# Antibody replacements against an Immunity protein 35 domain-containing protein

The target is an Immunity protein 35 domain-containing protein: MDQDIVMRARVMLLSANRRVVRGVEGLWIYRILTRVEPEAYGSKLAYVLVEASTSPLVRDLPERRMALLDEAVAVATALSPANPFRDKVLARALAAKRRELEGPPSAS

The starting antibody Fv, numbered sequentially along each chain: VH: QVQLQQSGAELVKPGASVKLSCKASGYTSTDRYVYWVKQRPGQGLEWIGEIDTYDGKTNFNEKFKSKATLTVDKSSSTAYMQLSSLTSEDSAVYYCTRGFTRGYWGQGTLVTVSA VL: DIQMTQSPASLSVSVGETVTITCRASENVDGDLAWYQQKQGKSPQLLVYAARNLADGVPSRFSGSGSGTQYSLKINSLQSEDFGSYYCQHVYKPPFTFGGGTKLEIK

Predicted starting complex, target first:
């Protein structure tokens, strides 16, 4: 991983001064930081990926929604079984992926 | 390709109501939301509100919450916006649009409120 | 509601110049920001989505940048077809408000 890119992500995270950075910005930050500190940032990445799949930006892009959810499952699955957030973020990602495969939830 | 065809220009009197339509063709089942935008002559764009065409749930800019009513007819792929209690400030072009990343916009409907 | 403050309101420039239009959100929108071009008498057209991604068919002389509350649209080497009005819009959470617009005029 390029150290300049990692430093830029750390600076952006610190400058945001928030517990969780969401949206496109959060995805960029957490993808980078998860590569170097997977146990520290992987649960946040999985969380933000699931939120991004419900974003207005991807309302008309089902392949993009599924790609985000697949990434969320993969990231959560890669967390150590000892990680206290793993089961929660994995269950959330799997539930979101199941809903996406079944179609829009309001059809009933 | 998605195309949004809007209803024709309206000339109406103050206090009346008008119902604008937005018909989608080439629509795919993945596009759920339709939202509406107002543009007064020589002015900028204002987001009015949106409707989820799947369940009919709406979100509004508070400025328009009592002015606009959004509905959808799934069988004809047509979304509607009714504007009530019209005043001269409602004279504008109204656009319907779908998708934030592809930017499908209707051609606009001119509403003129005149005594 | 998130307020979008766009500047400048108008700009008079010549073909070949470089222009930067800015948009400030009243709270963080995390890069969920779009830019539109509207030529006179036409519907708006998407230029940039997610702060920095060009929509299909948009020339590479356009670029979007920014993060948090501060965003910019840059047009390098202006062409005659680039004159018109430009709007930012956040797409972070409803209501999805627009900036006040920038009218780009030929000098």
């Amino acid at each position: 991983m390029d150290q300049d890119i990692v430093m830029r992500a750390r600076v952006m995270l610190l400058s945001a001064n928030r517990r969780v950075v969401r949206g496109v910005e959060g995805l960029w930050i957490y993808r980078i930081l998860t590569r170097v500190e997977p146990e520290a940032y992987g649960s946040k990445l999985a969380y933000v990926l699931v939120e991004a799949s419900t974003s207005p930006l991807v309302r008309d892009l089902p392949e993009r929604r599924m790609a985000l959810l697949d990434e969320a499952v993969a990231v959560a699955t890669a967390l150590s079984p000892a990680n206290p957030f793993r089961d929660k973020v994995l269950a959330r990602a799997l539930a979101a992926k199941r809903r996406e495969l079944e179609g829009p939830p309001s059809a009933s | 390709q998605v195309q949004l065809q809007q209803s024709g220009a309206e000339l109406v009197k103050p206090g009346a109501s008008v119902k604008l339509s937005c018909k989608a063709s080439g629509y795919t089942s993945t596009d759920r939301y339709v939202y509406w935008v107002k543009q007064r002559p020589g002015q900028g764009l204002e987001w009015i509100g949106e409707i989820d065409t799947y369940d009919g749930k709406t979100n509004f800019n508070e400025k328009f919450k009592s002015k606009a009513t959004l509905t959808v007819d799934k069988s004809s792929s047509t979304a509607y916006m009714q504007l009530s209690s019209l005043t001269s400030e409602d004279s504008a072009v109204y656009y319907c649009t779908r998708g934030f990343t592809r930017g499908y916009w209707g051609q606009g409907t001119l509403v003129t409120v005149s005594a | 509601d998130i307020q979008m403050t766009q500047s400048p309101a108008s700009l008079s420039v010549s073909v070949g110049e470089t222009v930067t239009i800015t948009c400030r959100a009243s709270e963080n929108v995390d890069g969920d920001l779009a830019w539109y071009q509207q030529k006179q008498g036409k519907s708006p057209q998407l230029l940039v989505y997610a702060a920095r991604n060009l929509a299909d068919g948009v020339p590479s002389r356009f670029s979007g940048s920014g993060s948090g509350t501060q965003y910019s649209l840059k047009i390098n080497s202006l062409q005659s077809e680039d004159f018109g009005s430009y709007y930012c819009q956040h797409v972070y959470k409803p209501p999805f408000t627009f900036g006040g617009g920038t009218k780009l005029e030929i000098k």

Every structure and binding effect below is a computed prediction, and none has been measured.

## Heavy-chain F100E and light-chain G31L

Heavy-chain F100, in CDR-H3, rests against target P56, while light-chain G31, in CDR-L1, only grazes target V24 and E25. Predicted binding by the F100E/G31L candidate trails that of the incumbent, which is the starting design.

The candidate has no reliable pose to inspect. Putting a charge against proline could hurt, as could crowding the glycine site, but the two effects can't be separated.

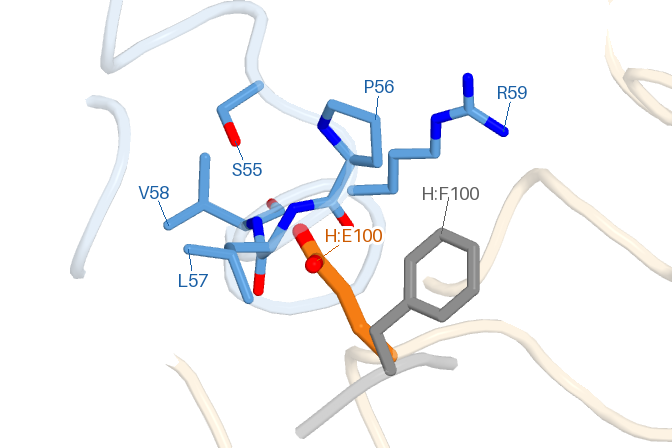
Heavy-chain F100E overlaid on the incumbent's pose near target P56, L57 and R59, with the old side chain gray, the new one orange and target residues blue. Only one of the repeated predictions is pictured each time, with dashes for its possible hydrogen bonds; the text follows the consensus of the predictions, so the two can differ.

## Light-chain D32T

Light-chain D32, in CDR-L1, lies against target L57. Following D32T, predicted binding to the target is reduced.

How the complex fits together is uncertain. Aspartate is an odd partner for leucine, but apparently a small neutral side chain is not enough to improve on it.

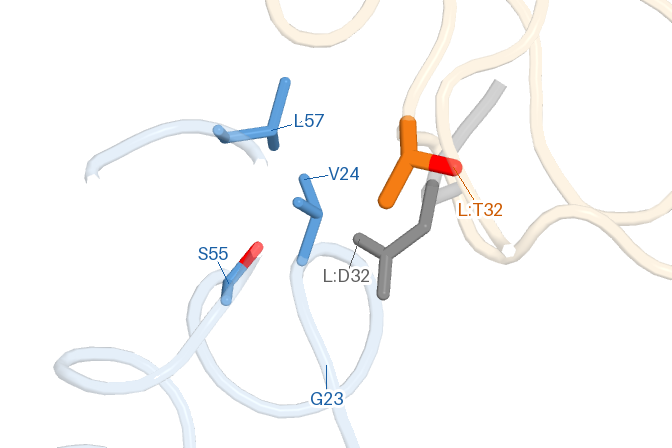
Light-chain D32T with target G23, V24, S55 and L57.

## Light-chain V91M

Light-chain V91 touches target L57 from CDR-L3. For the V91M candidate, we'd expect weaker binding than the incumbent's.

No dependable pose emerges. Methionine is still hydrophobic, so its extra length and flexibility may suit this spot less well than compact valine.

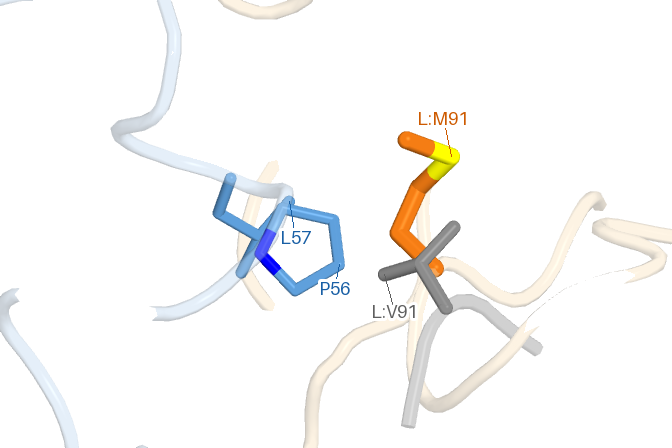
Light-chain V91M beside target P56 and L57.

## Heavy-chain D31E and R102I

Heavy-chain D31, in CDR-H1, presses against target D60 despite their shared negative charge. Heavy-chain R102, in CDR-H3, contacts target L61. With D31E and R102I, the antibody is expected to bind less tightly.

The new contacts are unresolved. Glutamate keeps the like charge, and isoleucine removes a positive one near an acidic stretch of the target, so either might be responsible.

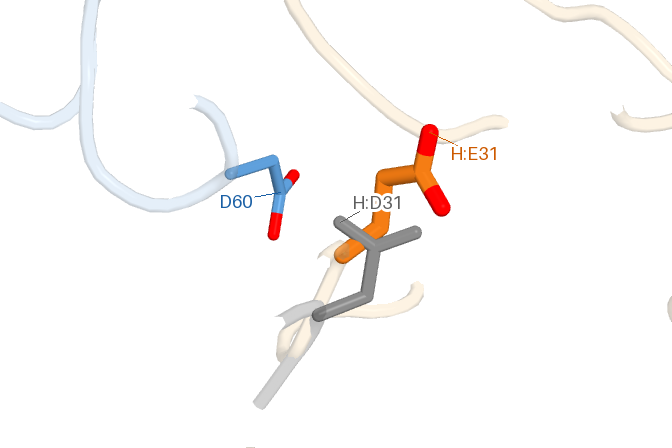
Heavy-chain D31E next to target D60.

## Heavy-chain E50G

Heavy-chain E50, in CDR-H2, forms a salt bridge with target R59. Modelled binding by the E50G candidate falls short of the incumbent's.

Its placement on the target is unclear, but glycine has no side chain to pair with arginine. Losing the salt bridge is the likely cost.

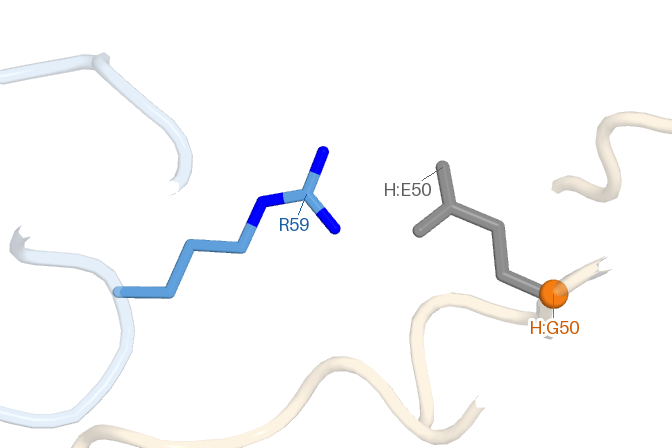
Heavy-chain E50G superimposed on the incumbent's pose, with target R59.

## Light-chain D32W

This candidate puts tryptophan in place of the light-chain aspartate that touches target L57. Following D32W, computed binding is weakened.

There is no trustworthy pose. A large nonpolar surface might suit leucine in principle, but the fused rings may be too wide for the available space.

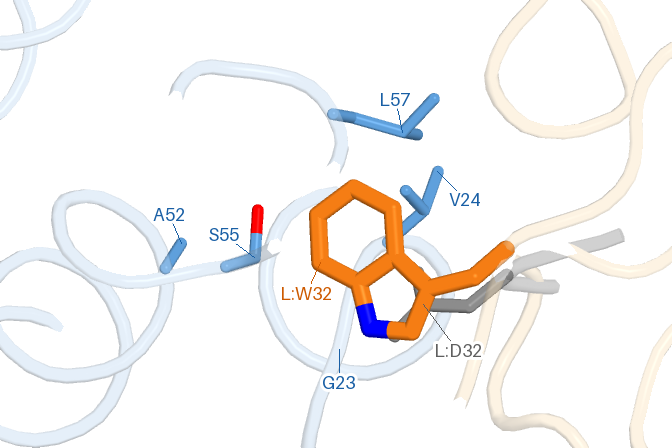
Light-chain D32W with target G23, V24, A52, S55 and L57.

## Heavy-chain T101P

Heavy-chain T101, in CDR-H3, sits against target L57 and L61. For T101P, we'd expect binding to be weaker than the incumbent's.

The bound arrangement remains uncertain. Proline restricts the backbone and removes both a hydroxyl and a backbone NH, which could disturb the way this loop meets the two leucines.

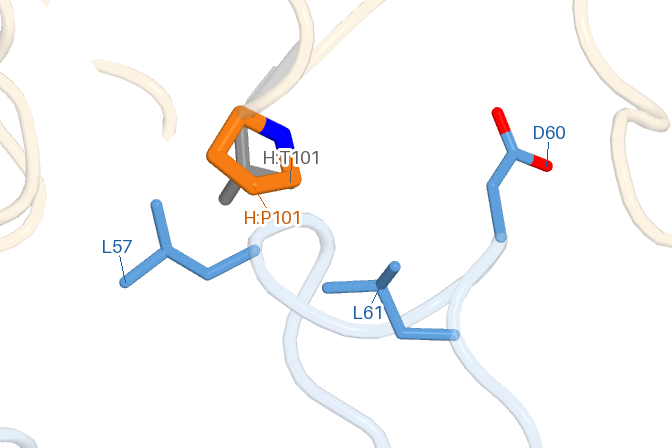
Heavy-chain T101P near target L57, D60 and L61.

## Heavy-chain T30I

Heavy-chain T30, in CDR-H1, leans on target P62. With T30I, the antibody is expected to bind about as tightly as before.

The pose is not reliable enough to interpret, and the result suggests that extra hydrophobicity buys little here. The starting design remains the incumbent.

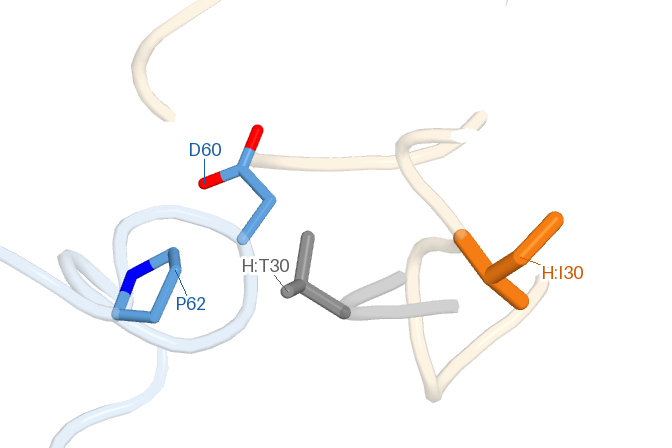
Heavy-chain T30I laid over the incumbent's pose, with target D60 and P62.

## Heavy-chain F100W

Here tryptophan replaces the heavy-chain phenylalanine that rests on target P56. Predicted binding by the F100W candidate lags behind the incumbent's.

It yields no convincing pose. Aromatic rings often stack well on proline, but this site may favor phenylalanine's particular size and lack of polarity. That would also fit the earlier candidate containing F100E.

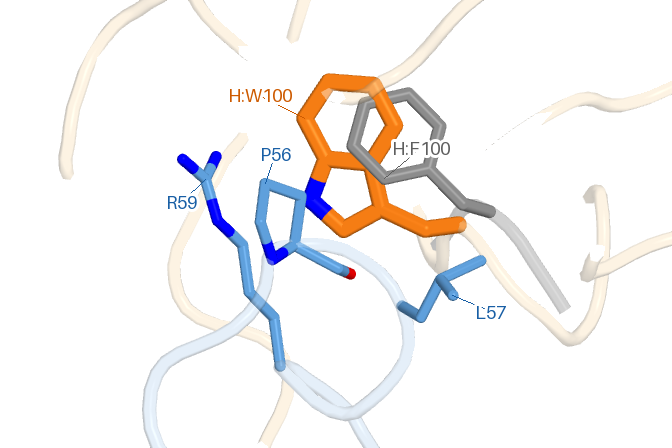
Heavy-chain F100W overlaid on the incumbent's pose near target P56, L57 and R59.

## Light-chain D32Y

Tyrosine now replaces light-chain D32, whose contact is with target L57. Following D32Y, predicted binding is greatly enhanced, and this candidate becomes the incumbent.

Y32 keeps L57 and also reaches target G23, V24 and S55, spanning two segments that are far apart in sequence. Elsewhere, light-chain A50 meets target V24 and the backbone of heavy-chain Y33 hydrogen-bonds to target D60, while light-chain V91 loses touch with L57. The gain probably reflects shape: a single flat ring can cover a patch that threonine is too short to span and that tryptophan may overfill.

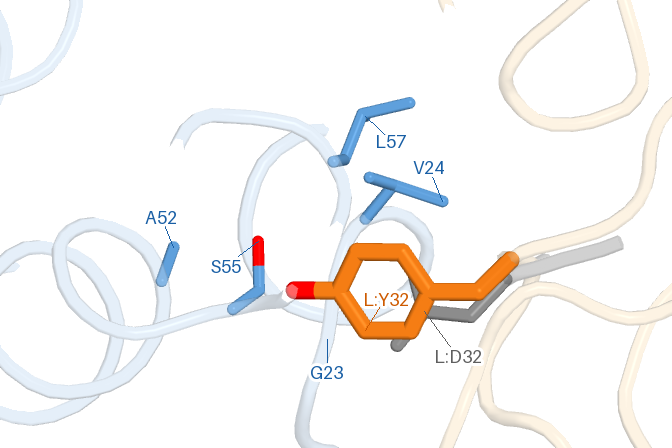
Light-chain D32Y with target G23, V24, A52, S55 and L57.

## Light-chain A51I and N53T

Light-chain A51 and N53 are both in CDR-L2, and neither makes consistent contact with the target. For the A51I/N53T candidate, we'd expect stronger binding than the incumbent's, so both replacements carry forward alongside D32Y.

I51 nestles against target V24, while T53 still has no stable partner. Heavy-chain Y54 picks up target A107, and light-chain D30 loses its backbone hydrogen bond with target E25. Extending the hydrophobic cover over V24 is a plausible explanation, though neither replacement is tested alone.

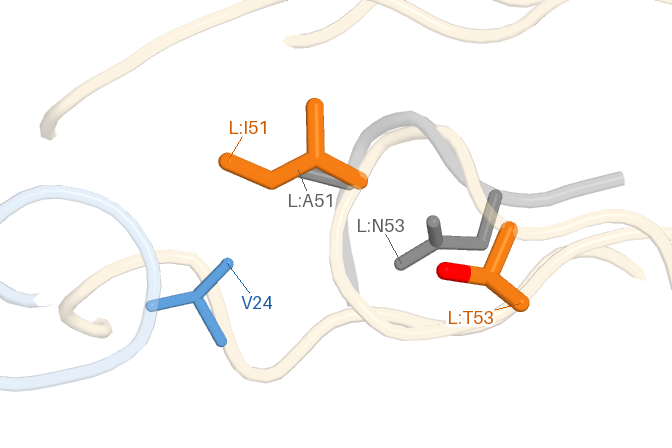
Light-chain A51I and N53T, with target V24.

## Heavy-chain E50Y and light-chain Y32V

Heavy-chain E50 supplies the salt bridge to target R59, and light-chain Y32 covers target G23, V24, S55 and L57. With E50Y and Y32V, the antibody is expected to bind much less tightly.

No credible pose is available. Tyrosine lacks glutamate's charge and valine lacks tyrosine's reach, so both probably hurt, in unknown proportions.

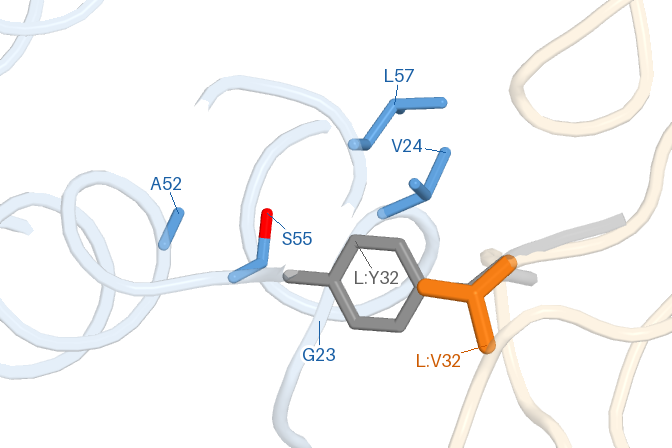
Light-chain Y32V superimposed on the incumbent's pose, with target G23, V24, A52, S55 and L57.

## Heavy-chain Y35W and light-chain Y49F

In the incumbent, heavy-chain Y35 in CDR-H1 hydrogen-bonds to target R59. Light-chain Y49, a framework residue, brushes target L57 and R64. Computed binding by the Y35W/Y49F candidate falls below the incumbent's.

W35 only skims R59, F49 keeps just a faint contact with R64, and heavy-chain F100 comes away from target P56. Both replacements remove a hydroxyl. The lost hydrogen bond to R59 is a natural suspect, but the light-chain change may contribute too.

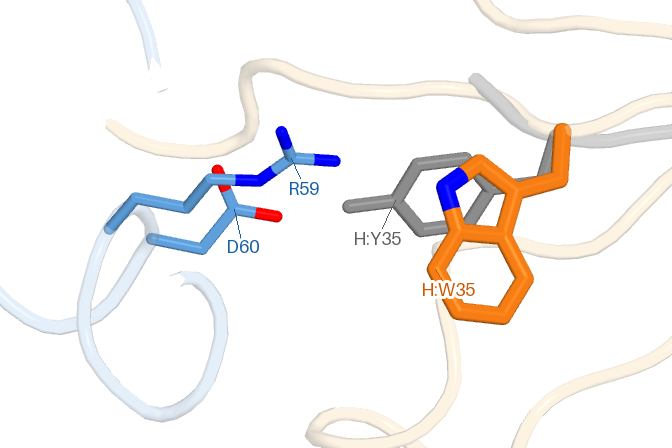
Heavy-chain Y35W beside target R59 and D60.

## Heavy-chain G99N

Heavy-chain G99, in CDR-H3, makes only glancing contact with target D60. Following G99N, modelled binding is greatly strengthened. This candidate takes over as the incumbent, keeping the three light-chain replacements.

N99 itself only brushes target D60 and L61, so its own contacts don't explain so large a gain. Nearby, heavy-chain T101 gains a hydrogen bond to the backbone of target L57, while light-chain F96 loses contact with target R59. Asparagine is less flexible than glycine and may settle CDR-H3 into a shape that favors the new bond.

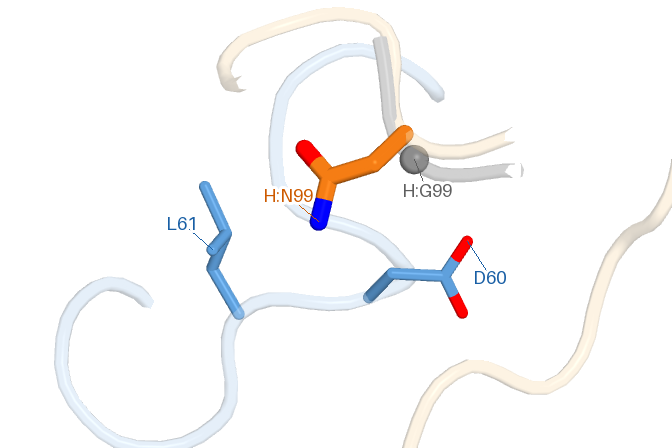
Heavy-chain G99N near target D60 and L61.

## Light-chain G31S

Light-chain G31 lies just within reach of target V24. For G31S, we'd expect binding to be weaker than the incumbent's.

Serine makes fuller contact with V24, but light-chain I51 loses its own. Heavy-chain T101 also trades its hydrogen bond to the target L57 backbone for simple packing. Even a small side chain here seems to shift the surrounding fit, so one new contact can cost others.

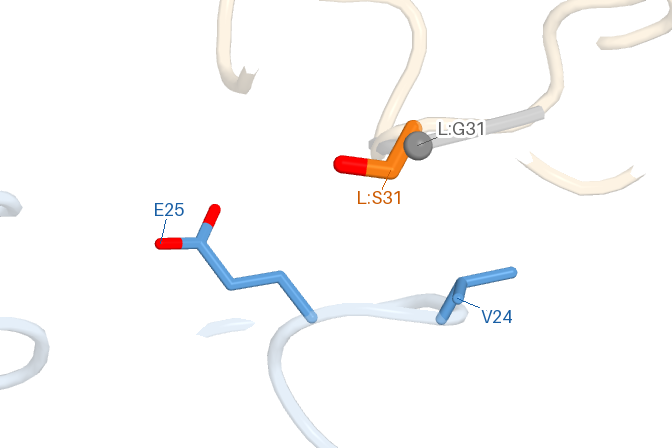
Light-chain G31S with target V24 and E25.

## Light-chain G31V

Valine replaces the same light-chain glycine at the edge of target V24. With G31V, the antibody is expected to bind far less tightly.

No reliable pose results. Together with G31S and the earlier pair containing G31L, this suggests that the position needs glycine, either for clearance or for a backbone shape that other residues adopt poorly.

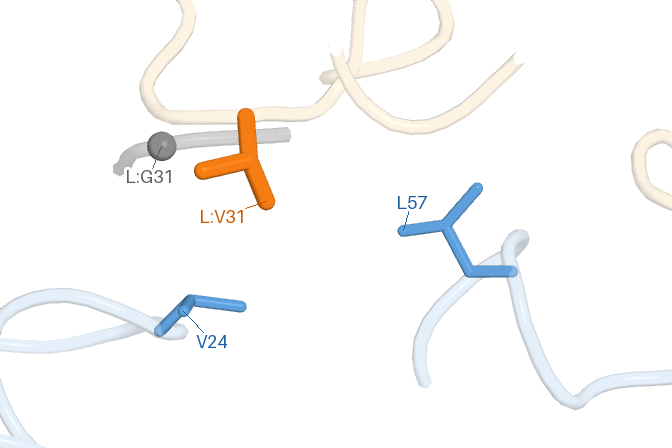
Light-chain G31V near target V24 and L57.

## Heavy-chain Y33K

Heavy-chain Y33, in CDR-H1, lies against target R59. Predicted binding by the Y33K candidate trails the incumbent's by a wide margin.

Lysine still touches R59, but brings a positive charge close to it. Heavy-chain Y54 loses target A107, and light-chain D30 ends up near the similarly charged target E25, although the backbone of light-chain G68 gains a hydrogen bond to E25. Swapping an aromatic face that suits arginine for a repelling charge is the likely problem.

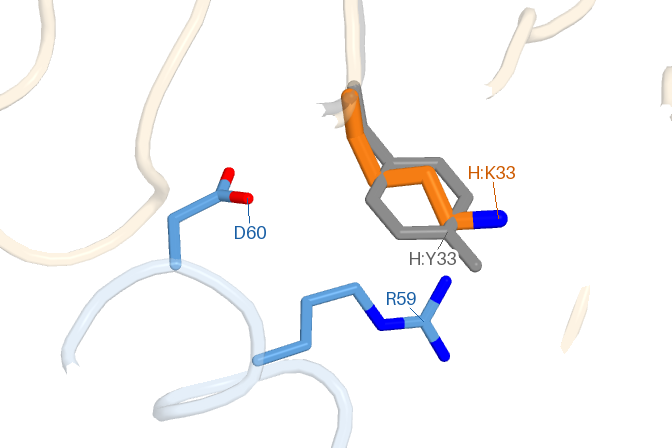
Heavy-chain Y33K with target R59 and D60.

## Light-chain Y32D and I51R

Light-chain Y32 spans target G23, V24, S55 and L57, and light-chain I51 adds cover on V24. Following Y32D and I51R, computed binding is sharply reduced.

D32 reaches only L57. R51 forms a salt bridge with target E25 in place of the V24 contact, and light-chain A50 loses V24 too. Heavy-chain T101 loses its hydrogen bond to L57, and light-chain D30 approaches the like charge of E25. Heavy-chain T30 gains contact with target P62, and light-chain G68 a backbone hydrogen bond to E25.

These gains apparently can't make up for uncovering the nonpolar patch. The earlier D32Y result makes the lost tyrosine a likely contributor, while the effect of I51R alone is unknown.

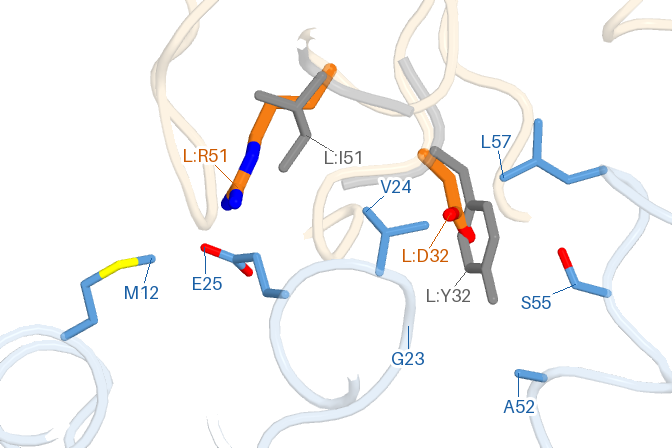
Light-chain Y32D and I51R with target G23, V24, E25, S55 and L57.

## What this target wants from a binder

The best design overall carries heavy-chain G99N and light-chain D32Y, A51I and N53T. It has a confidently modelled interface and is predicted to bind far better than the starting design.

Its sequence is: VH: QVQLQQSGAELVKPGASVKLSCKASGYTSTDRYVYWVKQRPGQGLEWIGEIDTYDGKTNFNEKFKSKATLTVDKSSSTAYMQLSSLTSEDSAVYYCTRNFTRGYWGQGTLVTVSA VL: DIQMTQSPASLSVSVGETVTITCRASENVDGYLAWYQQKQGKSPQLLVYAIRTLADGVPSRFSGSGSGTQYSLKINSLQSEDFGSYYCQHVYKPPFTFGGGTKLEIK

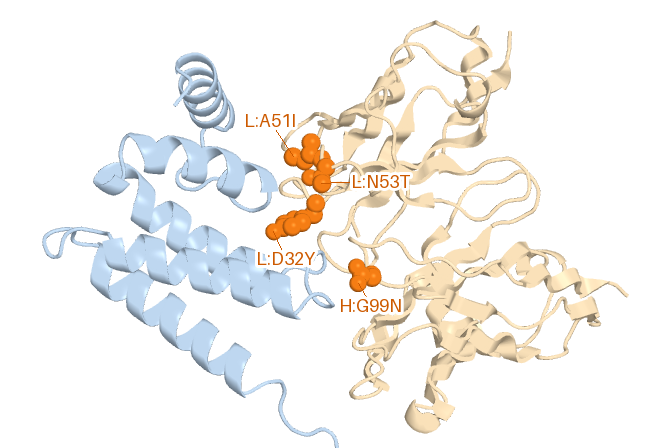
The whole final complex, with the target pale blue, the antibody pale orange and side chains that differ from the start as orange spheres.

The predictions favor well-fitted cover over target V24 and L57. Light-chain Y32 spans both, with light-chain A50 and I51 adding nonpolar contact on V24. Light-chain position 31 does best as glycine, and position 91 prefers valine to methionine. Nearby, light-chain D30 forms a salt bridge with target R18 and a backbone hydrogen bond with V24.

On the target loop from P56 to L61, the models favor aromatic rings and complementary polar groups. Heavy-chain F100 and light-chain F96 rest on P56. Target R59 takes a negative charge from heavy-chain E50, a ring from heavy-chain Y33 and a hydrogen bond from heavy-chain Y35. In CDR-H3, N99 appears to help T101 bond to the target L57 backbone, and R102 pairs with target E63. Heavy-chain Y54 extends the interface to target P104, P105 and A107.

The predictions argue against a positive charge beside target R59, removal of its acidic partner, proline at heavy-chain 101, and even a small side chain at light-chain 31. They also discourage treating aromatic residues as interchangeable: tryptophan does worse than tyrosine at light-chain 32 and worse than phenylalanine at heavy-chain 100.